The target is general stress protein 26 from Weissella. Its binding site combines a largely hydrophobic patch, where strands meet a helix, with neighboring loops that offer backbone groups and charged side chains.

Target sequence: MLENTEERQLMERYLRNSHVFNLATAVDNQPSNRFMFYFTPVEFNDTIYAVSPFDSRKLFEIEQNAQVSFATMPTRVDQGVVTSNTATATVSDRSIRDILPLIQAQIPNWEAIAGDVKDNFVVIEIKFQSAKIFGHQGITSL

The starting design is a three-helix minibinder of 65 residues: SKDDDAMIEIAAYVIIYKFGGNGGDSADEKEEKVLELLEELKKDPEARKKFLKLAKAIFRDLLLN

All structures here, and all gains or losses in binding, are computed rather than measured. At the start, the binder's third helix sets F59, L62 and L63 against the patch around target F37, while its first helix lays Y13 and Y17 along the target loop from M73 to R76. Each variant is made from, and compared with, the best design so far, called the template. Mutations always refer to the binder.

The first variant carries K56R, in the third helix, where the lysine only grazes target I113. Should K56R be adopted, the target is predicted to be held about as tightly as before. The arginine also just brushes I113, so exchanging one long, positive side chain for another probably matters little at this edge. The template is unchanged.

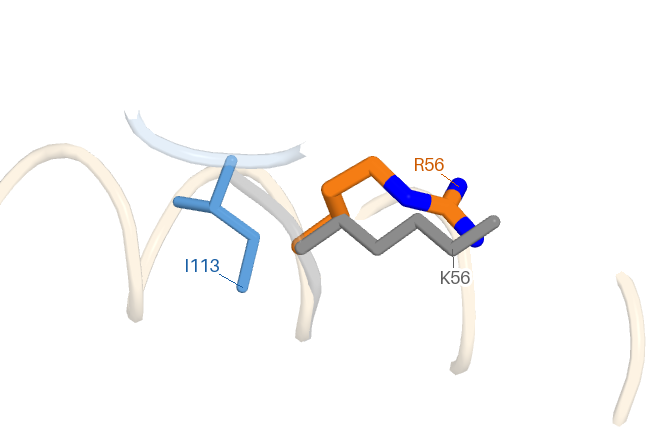
K56R beside target I113, with the old side chain in gray, the new one in orange and the target in blue. Only one of the repeated predictions is pictured each time, with dashes for its possible hydrogen bonds; the description keeps to bonds found in a majority of the models.

Next, K56E reverses that charge, and L62M replaces a leucine resting on target V20, F35, M36 and F37. Where both are made, predicted affinity is roughly preserved. E56 stays marginal, and M62 keeps the leucine's partners except M36. Binder L35 gains contact with target R76, and binder L63 with target F121. Methionine seems an adequate hydrophobic substitute, but neither mutation is carried forward.

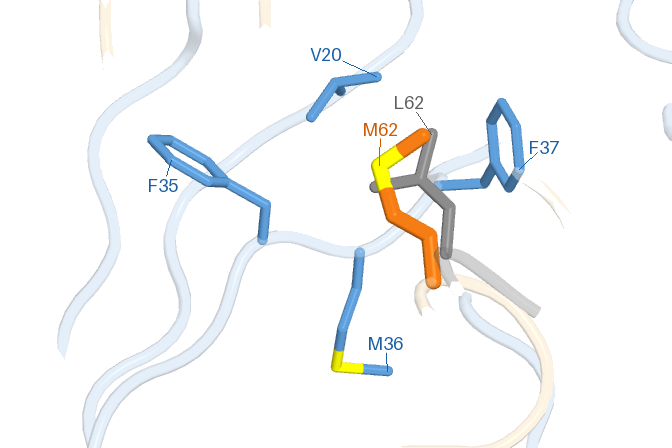
L62M with target V20, F35, M36 and F37.

D3S changes a first-helix aspartate lying against target P108, while L63F changes a leucine that contacts target F37, I113 and A114. Computed affinity shows a large decline from the template, and the variant cannot be placed reliably on the target. A rigid ring may be too bulky for the leucine's space, although D3S could contribute. Both are discarded.

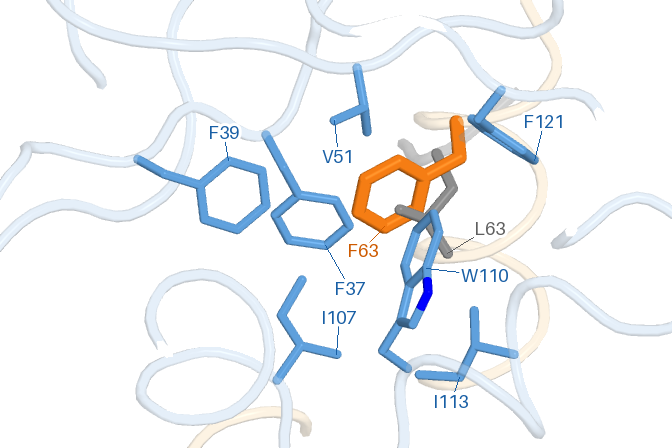
L63F among target residues including F37, W110, I113 and F121.

D3M alters the same aspartate beside target P108, now with F59I, which replaces a ring nestled against target F37, I107 and I113. The predicted direction of binding is downward, and no dependable bound structure emerges. Isoleucine branches close to the backbone and may fit this helical position poorly, but its effect cannot be separated from that of D3M. The template stands.

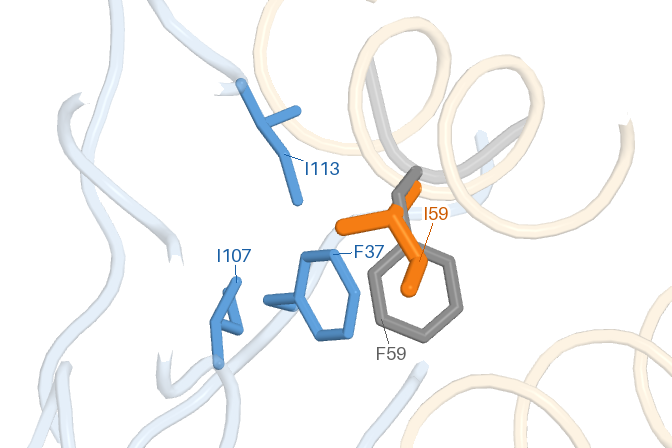
F59I with target F37, I107 and I113.

E31I replaces a second-helix glutamate that hydrogen bonds to target Q79. With it comes L64E, at a leucine that touches target F121 and bonds through its backbone to target K58. This variant is predicted to lose a great deal of affinity and is dropped. Its placement is uncertain, but a charge beside an aromatic surface and the loss of a polar contact are both plausible costs.

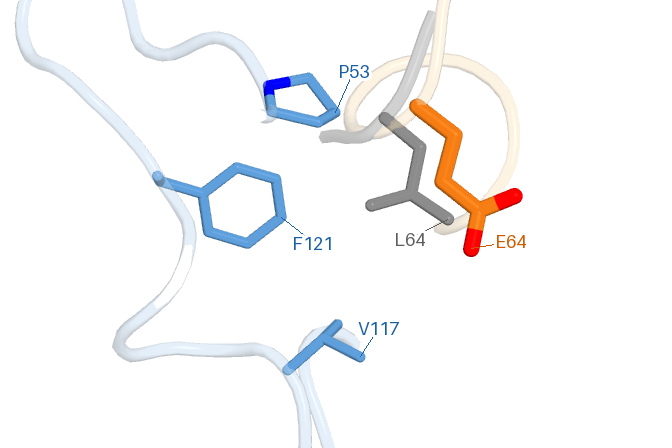
L64E with target P53, V117 and F121.

L38K changes a second-helix leucine with no lasting target contact, and L63H changes the leucine against target F37, I113 and A114. Modelled engagement of the target is greatly reduced, with no clear binding arrangement, so neither is kept. Histidine may be too polar for the patch, while L38K could disturb the binder's own packing.

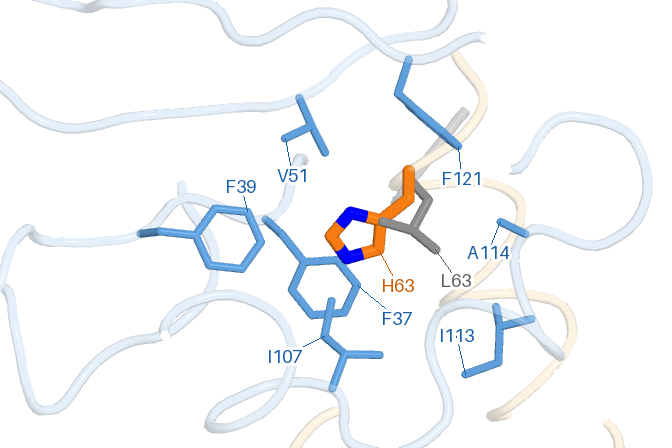
L63H, overlaid on the template's pose, near target F37, I113, A114 and F121.

L63N comes alone, at the same leucine facing target F37, I113 and A114. Should it be adopted, the target is expected to be held far more weakly, so the leucine stays. No reliable complex is obtained. Asparagine is close to leucine in size, which suggests that the trouble is polarity: burying an amide among hydrophobic groups strips away its water without supplying new partners.

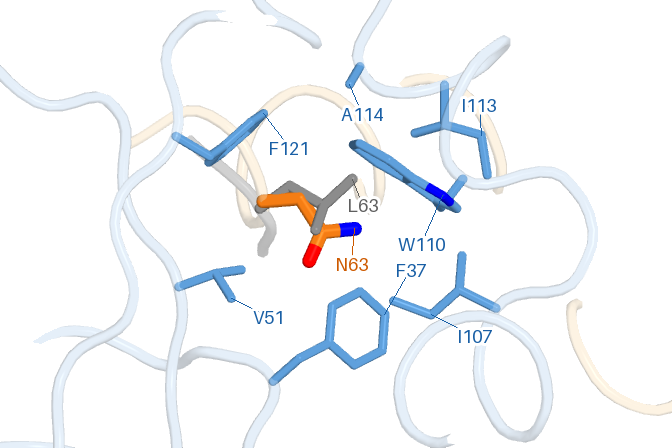
L63N, overlaid on the template's pose, near target F37, W110, I113 and A114.

R60S is paired with L63F, again at that leucine. Binder R60 leans on target I113, hydrogen bonds to the backbone of I113 and A114, and forms a salt bridge with target D116. Where these mutations are made, predicted affinity falls steeply, and the binder finds no convincing position. Serine is probably too short to replace the arginine's bonds. Both variants containing L63F fare badly, which casts suspicion on the ring without isolating it. The starting design remains the template.

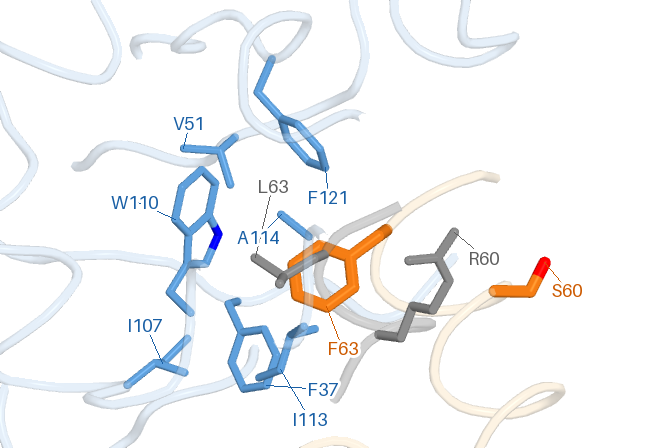
L63F and R60S with target residues including F37, I113, A114 and F121.

K56P replaces the lysine that skims target I113, and F59L replaces the ring on target F37, I107 and I113. Computed affinity improves over the template. L59 retains F37 and I113 and touches target P108 in place of I107, while P56 remains peripheral. The first helix also gains contacts, with binder A6 and M7 meeting target P108 and binder D3 meeting target N109.

A smaller residue at 59, branched farther from the backbone than isoleucine, may let the first helix settle closer. Proline might also adjust the third helix, so the credit belongs to the pair. This variant becomes the template.

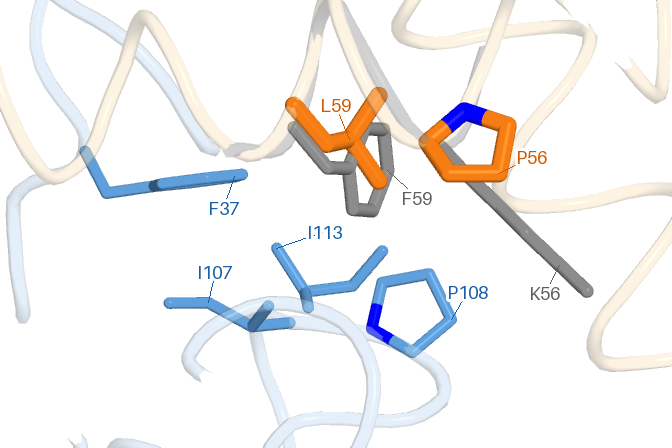
F59L and K56P with target F37, I107, P108 and I113.

E31A trims the glutamate that, in this template, both touches and hydrogen bonds to target Q79. Predicted binding moves downward. A31 makes no lasting target contact, and binder E9, Y13 and L35 all lose their packing against target R76, although Y13 gains a bond to the backbone of target T75. The glutamate appears to help seat this loop against the binder, and it is retained.

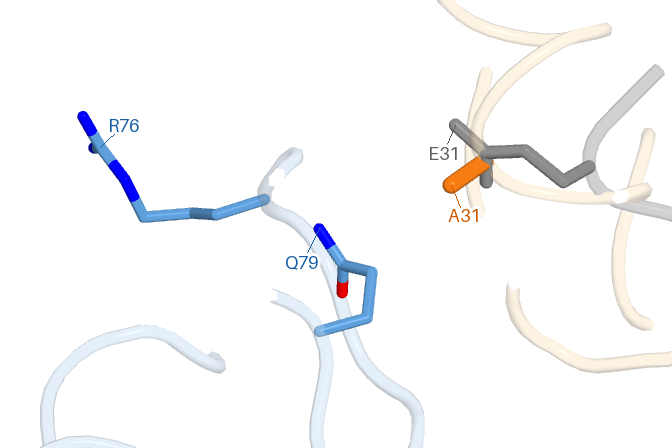
E31A with target R76 and Q79.

E9R reverses the charge of a first-helix glutamate that lies against target R76 and forms a salt bridge with it. The E9R variant gains predicted affinity. R9 still rests on R76, despite their like charges, and hydrogen bonds to the backbone of target T75. Binder Y13 adds a bond to the backbone of target V77, while binder E31 touches V77 and trades its bond with target Q79 for one to the backbone of target D78. Binder Y13 loses contact with target M73, and binder L35 with target R76.

An exposed salt bridge is often worth little because water competes for both charges, and the new backbone bonds plausibly outweigh it. E9R joins the template.

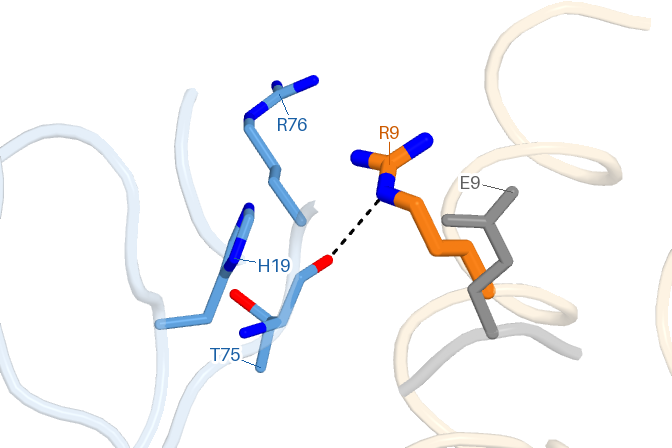
E9R with target H19, T75 and R76.

Y13H changes a tyrosine that covers target P74, T75 and R76 and bonds to the backbone of R76 and V77. Alongside it, L59F restores the original ring where leucine touches target F37, P108 and I113. Modelled engagement is sharply reduced relative to the template. H13 reaches only P74 and T75, bonding to the backbone of P74. F59 returns to target I107, and binder A6, M7 and I10 lose target P108, consistent with the ring holding the first helix away. Both mutations may contribute, and neither is kept.

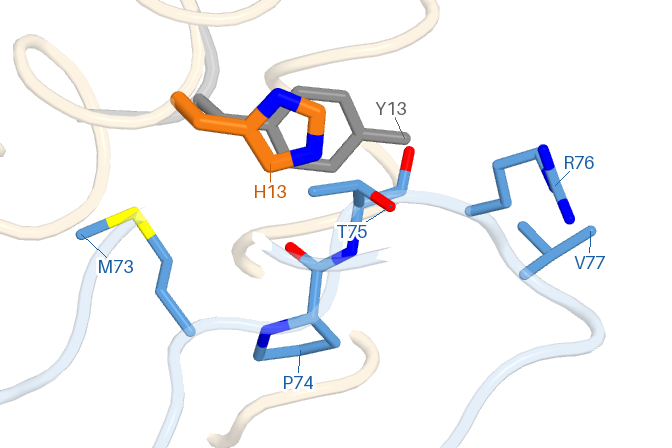
Y13H beside the target loop from M73 to V77.

I10F enlarges a first-helix residue touching target H19 and P108, while Y13M replaces the tyrosine along target P74 to V77. Should the pair be adopted, a far weaker hold on the target is predicted. The bound arrangement is unresolved. Methionine cannot reproduce the tyrosine's hydrogen bonds, and phenylalanine may crowd its neighbors. The template is kept.

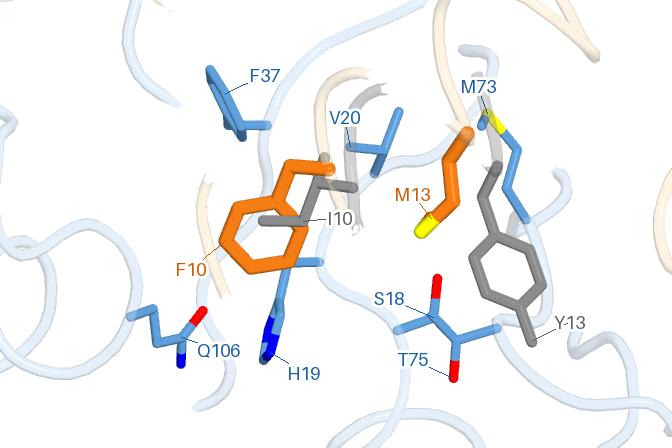
Y13M and I10F with target residues including H19, F37, M73 and T75.

Y17F removes only the hydroxyl from a first-helix tyrosine lying on target M73 and P74. Where this is done, predicted affinity slips. F17 touches the same residues, so the contacts do not explain the loss. Y17 stays.

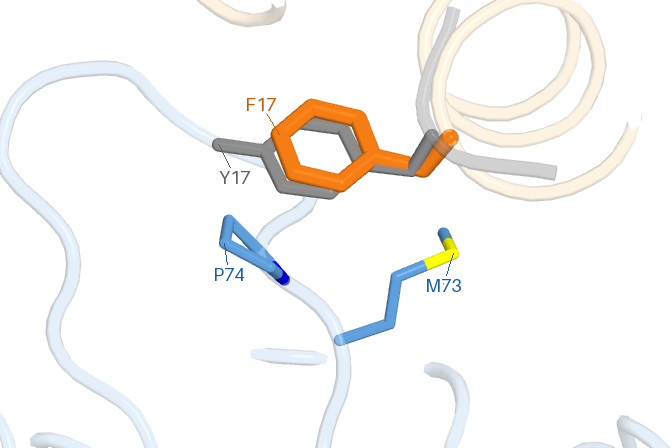
Y17F with target M73 and P74.

Y13R changes just the tyrosine that spans target P74 to R76 and bonds to the backbone of R76 and V77. Computed affinity declines steeply from the template. R13 lies on target M73, P74 and T75, bonding instead to the backbone of P74 and T75. Although binder I10 gains target F37, binder R9 loses its bond to target T75, and binder E31 its bond to target D78. The tyrosine likely supports a network of loop contacts that a flexible arginine cannot maintain, and the mutation is rejected.

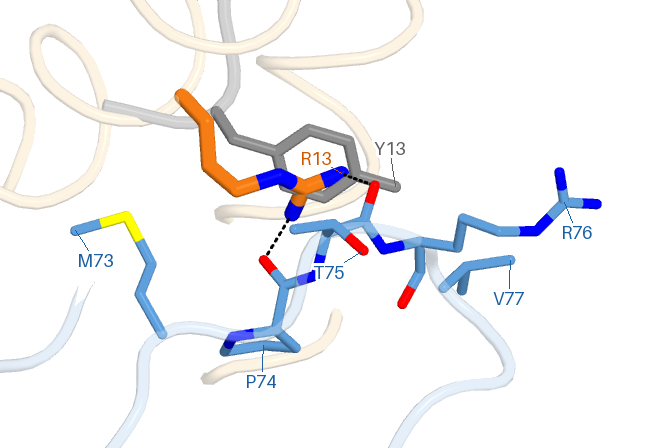
Y13R with target M73, P74, T75, R76 and V77.

Y13I replaces the same loop-facing tyrosine, together with N65L at the binder's terminal residue, which touches target R34 and bonds through its backbone to target K58. Predicted binding heads far downward, with no trustworthy placement on the target. Isoleucine lacks the tyrosine's reach and hydroxyl, which fits the other losses at position 13, though N65L may share the blame. Neither is carried forward.

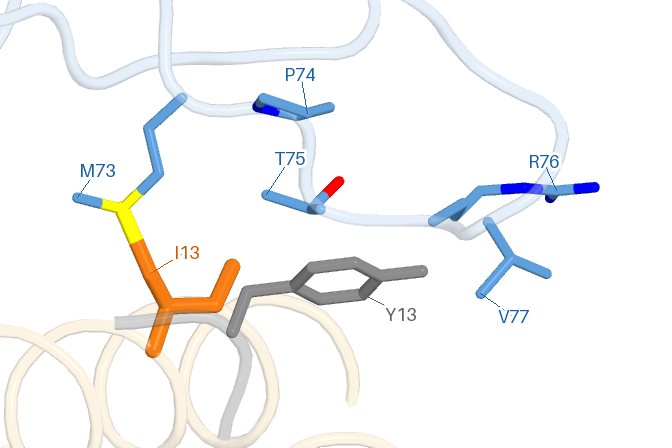
Y13I alongside target residues M73 through V77.

L64Y changes the leucine at the end of the third helix that rests on target F121. This variant is predicted to gain affinity. Y64 keeps F121 and extends to target P53, probably because its larger, flat ring covers more of this nonpolar surface. Binder D4 gains a hydrogen bond to target N109, and binder M7 meets target N109 and I113. In exchange, binder L59 leaves target P108, binder L63 leaves target I107, and binder R60 loses its bond to target A114. L64Y enters the template.

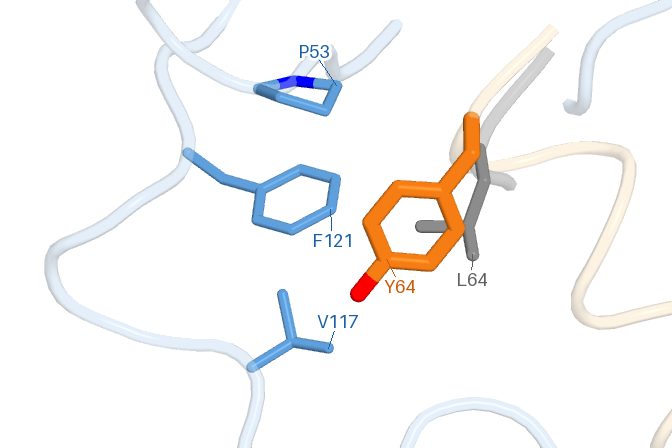
L64Y with target P53, V117 and F121.

The best design overall carries E9R, K56P, F59L and L64Y. It is predicted to bind far better than the starting design, and its interface is modelled with confidence.

Final sequence: SKDDDAMIRIAAYVIIYKFGGNGGDSADEKEEKVLELLEELKKDPEARKKFLKLAPAILRDLLYN

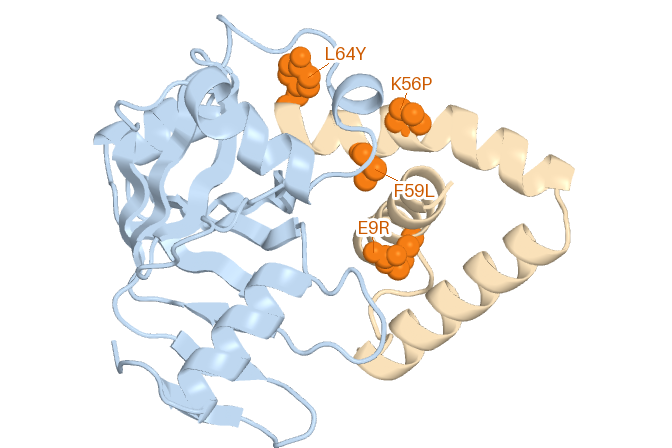
The final complex, with the target in pale blue, the binder in pale orange and the side chains at E9R, K56P, F59L and L64Y as orange spheres.

For this target, the predictions favor a binder that fills the patch around target F37 and I113 with medium-sized hydrophobic side chains. That means leucine at binder position 63, leucine or possibly methionine at 62, and leucine at 59 accompanied by proline at 56. Beside these, R60 bonds to the target's helix backbone, and tyrosine at 64 suits the surface formed by target P53 and F121.

Along the target loop from M73 to D78, the predictions favor tyrosines at binder positions 13 and 17, arginine at 9 and glutamate at 31. Hydrogen bonds to this loop's backbone appear to count for more than matching its charges. The clearest things to avoid are a polar residue at 63, replacing Y13, trimming E31 to alanine and removing the hydroxyl of Y17. An aromatic ring at 63, isoleucine at 59 and a negative charge at 64 also look unfavorable, though each appears only alongside another mutation.